Side-chain replacements in a nanobody against a DUF317 protein

The target is a DUF317 domain-containing protein, and the sequence used here may be just one domain of it. Its site consists mainly of β-strands and adjoining loops.

Target sequence: MSWASWTTSGVFAGTGGVRTEEAGILSGDLTVHTTWSDGQASVAVQYSGSSDWFTLAGSPVPCPSEEESRAFHQSVVEAVRAGAGATVPPDGTAPAAPPTPAS

Starting nanobody: QVQLQESGGGLVMTGGSLRLSCAVSGRGFSDYFIAWFRQAPGKEREFVSGMFWYLGITYSADSVKDRFTISRDKTKNTVYLQMNSLKPEDTAVYYCAAVKISDIEYGNPNNALAYWGQGTQVTVSS

In silico complex, binder last:
């Protein structure tokens, strides 16, 4: 399959919320939507039951396979639950921020 | 809930172009994956192209990705399928369909599509 989609509703953002490109920090009951295609994963969130979607900061990220996109989606859900101004994690490891500018 | 109305089908010569439209109405349609499917006589219905409304990222079957483009116009609440370089094998009834994003458990829309238009016939002659 050349693309995939993962959705988890009822994800309550931890203290400090999550950082979005369009609306700053969101907190509360969120729905997380991850799409994968062409070696990339994109992540958006909405307040559950609303119509507006907001891009989770750091999205899109490289993601080489559909199976890795499933695992990546779960890591995003966990990051949202942790809160603290979360952004898209790198593929199951440290927060997305760091390596390129530090070298 | 959403309602879907297709238009723009017809007869066209091989090598020609046609644009199909799917008018989308109802509330919450930004929560939907919207797609075109087609069914030729005696064949299974097949995915052609689709998009998540809010995101604008598009997906197309390999057989059409170089010739067909899905797009949307937010001001008209309409999804389009631009079909170029048409071939006789593109002859089919084309359907617009939609599914709510929360109902797509695994990335195959065929198993979860809840809303369907009436279909519009495309006939490509030689």
């Amino acid at each position: 399959m050349s693309w995939a989609s993962w959705t988890t509703s009822g994800v309550f953002a931890g203290t400090g919320g999550v950082r979005t490109e369009e609306a700053g920090i969101l907190s509360g009951d969120l729905t997380v939507h991850t799409t994968w295609s062409d070696g990339q994963a994109s992540v958006a969130v909405q307040y559950s039951g609303s119509s507006d979607w907001f891009t989770l900061a750091g999205s899109p990220v490289p993601c080489p396979s559909e199976e890795e996109s499933r695992a990546f989606h779960q890591s995003v859900v966990e990051a949202v639950r942790a809160g603290a101004g979360a952004t898209v994690p790198p593929d199951g490891t440290a927060p997305a921020a760091p390596p390129t500018p530090a070298s | 809930q959403v309602q879907l109305q297709e238009s723009g089908g017809g007869l066209v010569m091989t090598g020609g172009s046609l644009r199909l439209s799917c008018a989308v109405s109802g509330r919450g349609f930004s929560d939907y994956f919207i797609a075109w499917f087609r069914q030729a006589p005696g064949k299974e219905r097949e995915f052609v192209s689709g998009m998540f409304w809010y995101l604008g990222i598009t997906y197309s079957a390999d057989s059409v990705k170089d010739r067909f483009t899905i797009s949307r116009d937010k001001t008209k609440n309409t999804v389009y399928l631009q079909m170029n370089s048409l071939k006789p094998e593109d002859t089919a009834v084309y359907y617009c369909a939609a599914v709510k994003i929360s109902d797509i458990e695994y990335g195959n829309p065929n198993n979860a599509l809840a809303y369907w238009g009436q279909g519009t016939q495309v006939t490509v002659s030689s």

Residues are numbered sequentially along each chain, not by an antibody scheme. At the start, binder residues Phe33, Phe47, Phe52, Tyr59 and Pro109 gather around target Trp3, while binder Tyr54 and Ile101 lie against target His33 and Trp53. All structures and binding outcomes here are computer predictions, not measurements. Each mutant is made from the best design so far, called the parent, and compared with it.

1. Asp31Tyr is predicted to impair binding severely. In the parent, this CDR1 aspartate hydrogen-bonds to target Gln46. The mutant cannot be placed reliably on the target, so its contacts are unknown, but a bulky ring may fit poorly where a short polar group sat. Asp31 stays.

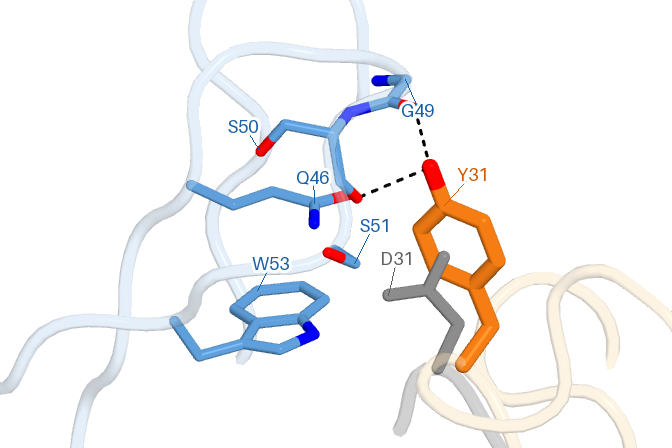
Asp31Tyr near target Gln46, Ser50, Ser51 and Trp53, with the old side chain in gray, the new one in orange and target residues in blue. The close-ups each come from a single predicted structure, whose polar contacts are dashed; a bond that most other predictions lack is treated as absent in the text.

2. Here is what Phe33Ile does to this binder: it lowers predicted affinity. The CDR1 residue still touches target Trp3, but the binder shifts. Its Phe52 trades target Thr35 for Trp53, and its Tyr54 leaves target His33 for Asp52. A branched side chain may seat the tryptophan less well than a flat ring does, and the parent is kept.

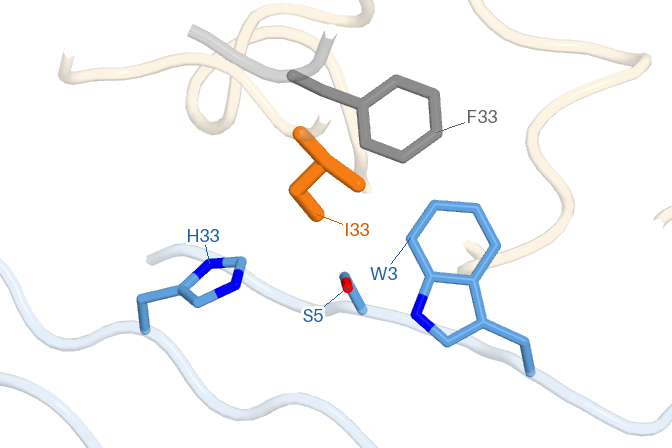
Phe33Ile with target Trp3, Ser5 and His33.

3. Judged against the parent, the Phe33Val mutant's predicted hold on the target is far looser. No trustworthy arrangement of the complex emerges. Valine presumably cannot supply the broad face that phenylalanine offers target Trp3, and it is not carried forward.

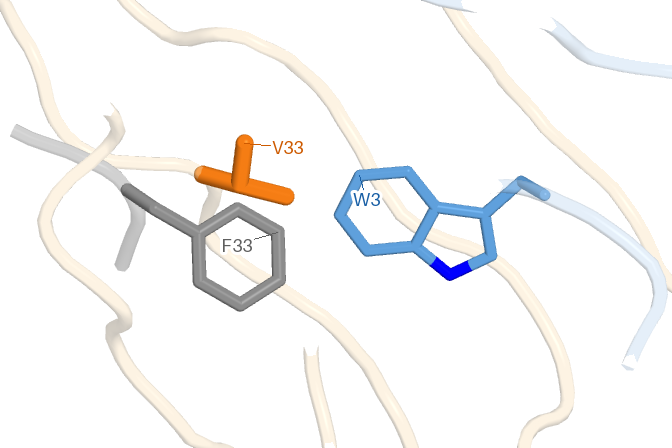
Phe33Val with target Trp3.

4. The binder is next modified through Ala114Ser, and its predicted affinity rises. Neither residue at this CDR3 position makes lasting contact with the target, so the contacts do not explain the gain. This mutant becomes the parent.

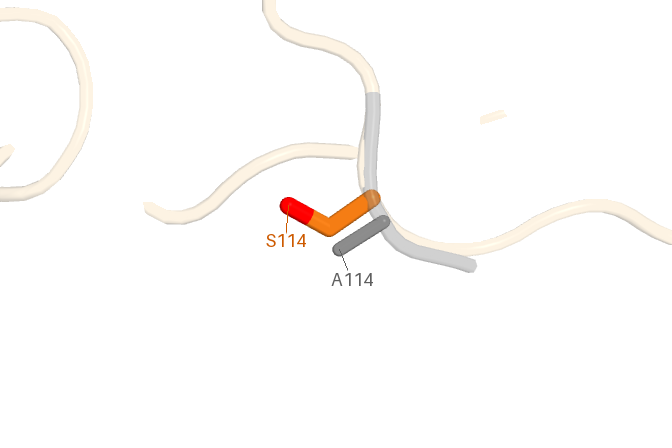
Ala114Ser, with no target residue close enough to be drawn.

5. With Gly107Ala, computed binding comes out weaker than for the parent. This CDR3 residue pairs its backbone with that of target Ser5, and the hydrogen bond survives the replacement. The added methyl group gains no contact, and the contacts reveal no cause for the loss. Alanine is set aside.

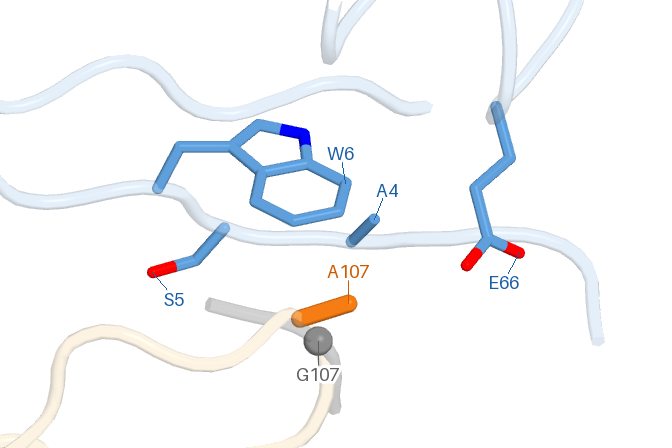
Gly107Ala with target Ala4, Ser5, Trp6 and Glu66.

6. When Phe33Leu is introduced into the parent, predicted binding is weakened. Leucine still meets target Trp3, while binder Tyr59 gains a hydrogen bond to target Thr35 and binder Pro109 reaches target Ser5. These additions do not compensate, which suggests that position 33 needs an aromatic ring as well as hydrophobicity. Phe33 is retained.

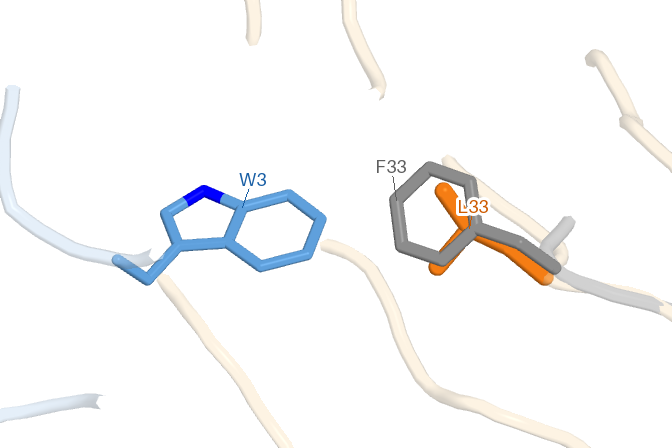
Phe33Leu with target Trp3.

7. Asp31Asn is predicted to improve binding. Asparagine keeps the hydrogen bonds that aspartate makes in this parent to target Gln46 and Trp53, and exchanges a contact with target Ser51 for a hydrogen bond to the backbone of target Ser50. The backbone of binder Ser30 also gains a bond to target Trp53. An amide can donate hydrogen bonds where a carboxylate only accepts them, which may suit this target loop. Asn31 joins Ser114 in the parent.

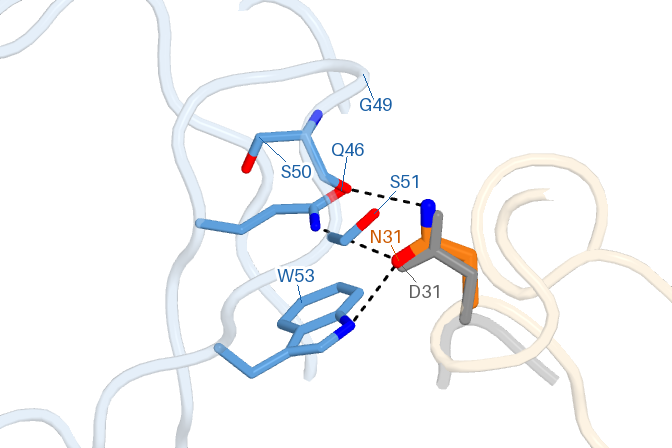
Asp31Asn with target Gln46, Ser50, Ser51 and Trp53.

8. What Ile57Lys does to this binder is raise its expected affinity. The CDR2 isoleucine has no stable partner on the target, whereas lysine hydrogen-bonds to target Ser37. Its length and polar tip likely bring that serine within reach. Although binder Tyr106 loses touch with target Trp6, Lys57 is carried forward.

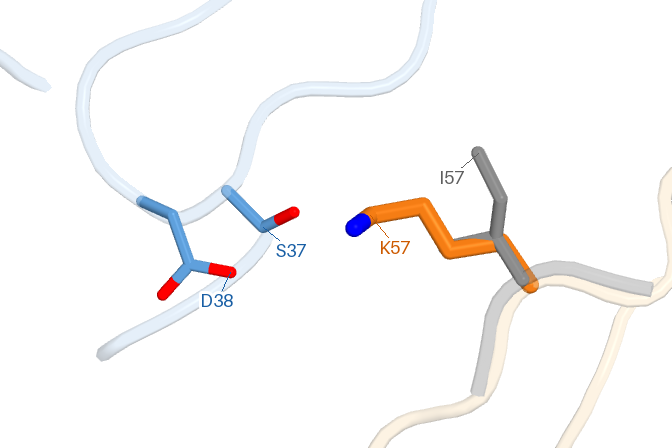
Ile57Lys with target Ser37 and Asp38.

9. Compared with the parent, the Tyr59Arg mutant has a much looser modelled hold on the target. In CDR2, arginine keeps the tyrosine's contact with target Trp3, touches target Ser37 and hydrogen-bonds to target Thr35. Binder Tyr106 regains target Trp6, while binder Asn108 leaves target Met1. The contacts alone do not explain so large a drop, though a flexible, charged side chain may be costly to bury here. Tyr59 stays.

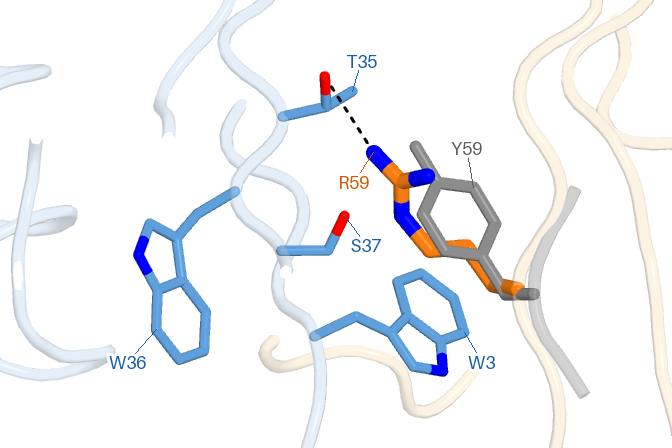
Tyr59Arg with target Trp3, Thr35 and Ser37.

10. The binder is altered through Phe33Gly, and its computed affinity falls. Without a side chain, position 33 loses target Trp3, which binder Phe52 now touches. Binder Ile104 also loses its backbone hydrogen bonds to target Thr7, and binder Asn108 parts from target Met1. The missing ring is again the likely cause, but size alone cannot explain the series, since valine costs more than glycine. The parent stands.

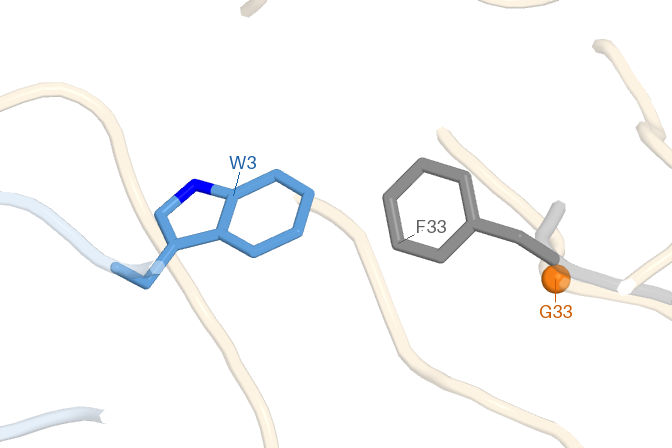
Phe33Gly with target Trp3.

11. With Tyr54Asn, predicted binding comes out far weaker than for the parent. This CDR2 residue still hydrogen-bonds to target His33 and touches target Trp53, but it no longer packs against target His33 or Ala44. Binder Leu55 picks up that alanine, and binder Asn108 loses target Met1. The hydrogen bond seems insufficient without the ring, and Tyr54 is kept.

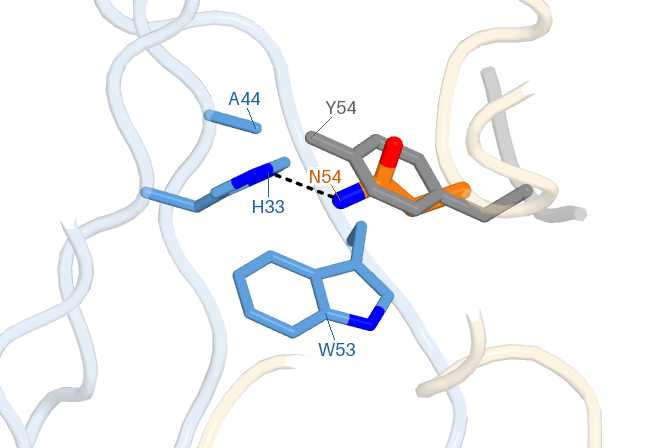
Tyr54Asn with target His33, Ala44 and Trp53.

12. When Gly107Ile is introduced into the parent, modelled binding is improved. The backbone bond to target Ser5 persists, and the new side chain rests against target Trp3. Backbone pairing with target Thr7 passes from binder Ile104 to Glu105, and binder Tyr106 returns to target Trp6. Target Met1 loses binder Asn108 but bonds through its backbone to binder Asp62. Isoleucine may help where alanine does not because it is long enough to reach the tryptophan. Ile107 enters the parent.

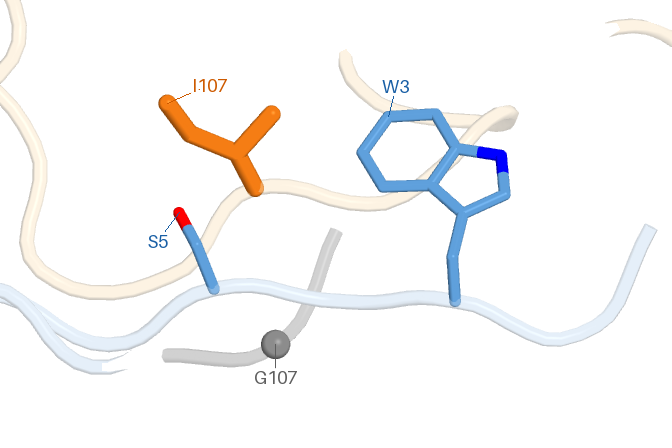
Gly107Ile with target Trp3 and Ser5, the old binder laid onto the new pose.

13. Tyr106Leu is expected to impair binding. The CDR3 tyrosine lies against target Trp6 and against Glu66, on a target helix, and hydrogen-bonds to that glutamate. Leucine keeps only the tryptophan contact, so the tyrosine's reach and hydroxyl group appear useful. Tyr106 remains.

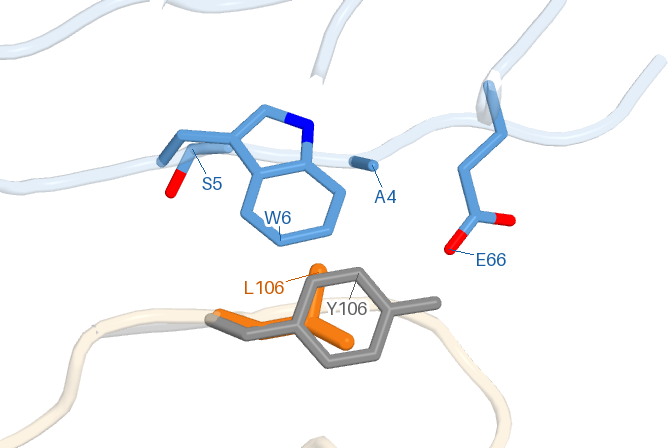
Tyr106Leu with target Trp6 and Glu66.

14. Here is the effect of Pro109Phe: it leaves predicted affinity about the same. Either residue at this CDR3 position touches target Trp3, and the larger ring finds no new partner. The parent keeps proline.

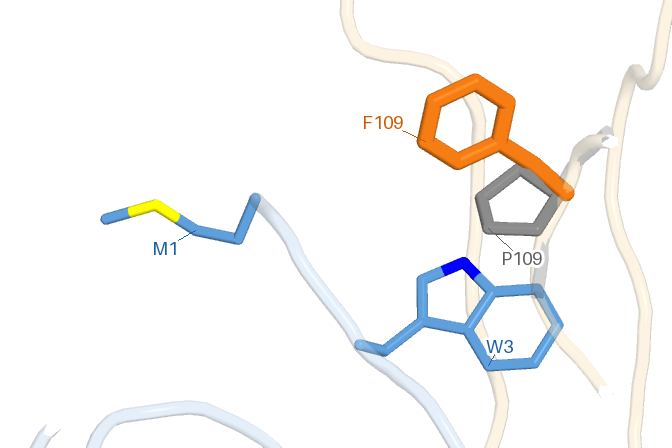
Pro109Phe with target Met1 and Trp3.

15. Set against the parent, the Tyr54Trp mutant's computed hold is far looser. Tryptophan still contacts target His33 and Trp53, but it loses the hydrogen bond to the histidine and the packing against target Ala44. Taken with the asparagine mutant, this suggests that the site needs tyrosine's ring shape and hydroxyl together. The parent is unchanged.

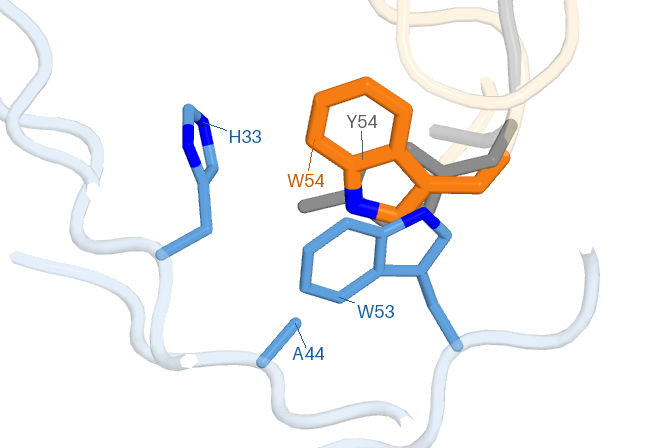
Tyr54Trp with target His33, Ala44 and Trp53.

16. The binder is modified through Phe52Tyr, and its expected affinity falls sharply. The CDR2 ring still sits against target Ser5, His33 and Thr35, and it adds a hydrogen bond to that serine. No lost contact explains the fall, but the hydroxyl may crowd the site or shed water at a cost the new bond cannot repay. Phe52 stays.

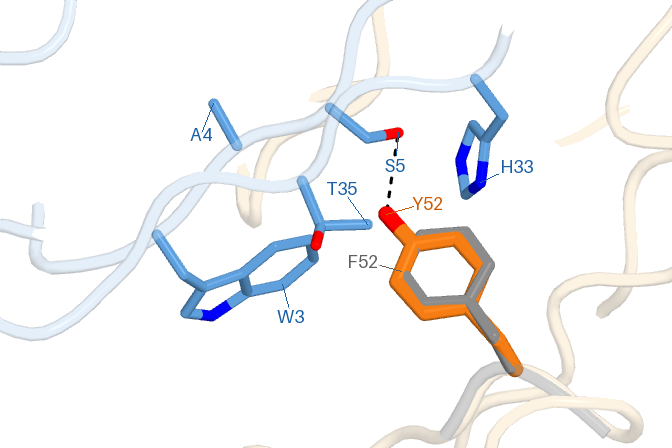
Phe52Tyr with target Trp3, Ser5, His33 and Thr35.

17. With Ser30Ile, predicted binding comes out about equal to the parent's. The CDR1 serine hydrogen-bonds to the backbone of target Ser51 and, through its own backbone, to target Trp53. Isoleucine simply leans on target Ser51, and binder Asp62 loses its bond to target Met1. Nonpolar packing may offset the lost bonds, and the parent keeps Ser30.

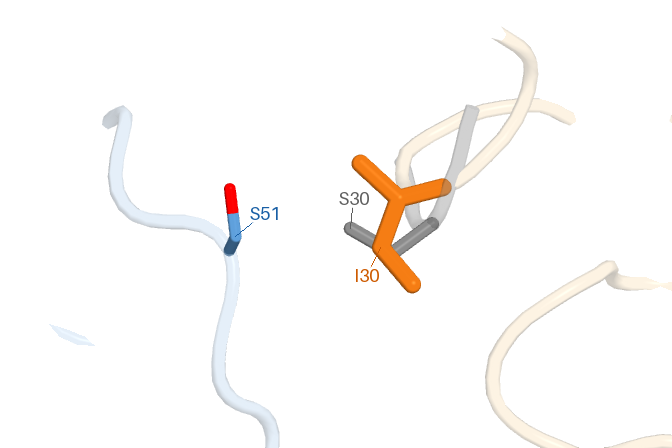
Ser30Ile with target Ser51.

The best design is Asp31Asn/Ile57Lys/Gly107Ile/Ala114Ser. It is predicted to bind far better than the starting nanobody, and its interface is modelled with confidence.

Final sequence: QVQLQESGGGLVMTGGSLRLSCAVSGRGFSNYFIAWFRQAPGKEREFVSGMFWYLGKTYSADSVKDRFTISRDKTKNTVYLQMNSLKPEDTAVYYCAAVKISDIEYINPNNALSYWGQGTQVTVSS

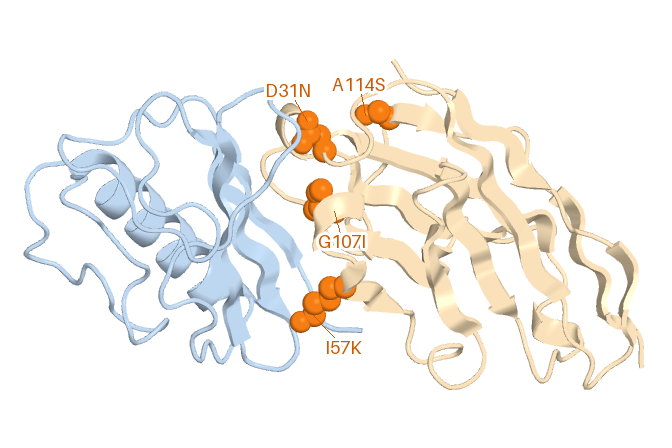
The whole final complex, with the target in pale blue, the binder in pale orange and the side chains that differ from the start as orange spheres.

Against this target, the predictions favor a hydrophobic enclosure for target Trp3, built from binder Phe33, Phe47, Tyr59, Ile107 and Pro109. They also favor covering target His33 with binder Phe52, Tyr54 and Ile101, although Phe47 and Ile101 are implicated by their contacts alone. CDR3 pairs its backbone with target Ser5 and Thr7 and presents Tyr106 to target Trp6 and Glu66. Among the binder's polar positions, an amide is preferred at 31 and a long hydrogen-bond donor at 57, while serine at 114 helps for no evident reason. Positions 30 and 109 each tolerate the larger hydrophobic residue tried.

The predictions disfavor removing the ring at binder position 33, adding a hydroxyl at 52, and exchanging tyrosine for asparagine or tryptophan at 54, arginine at 59 or leucine at 106. They also disfavor tyrosine at 31 and alanine at 107. Overall, they favor keeping the binder's aromatic residues as they are and adding contacts around them.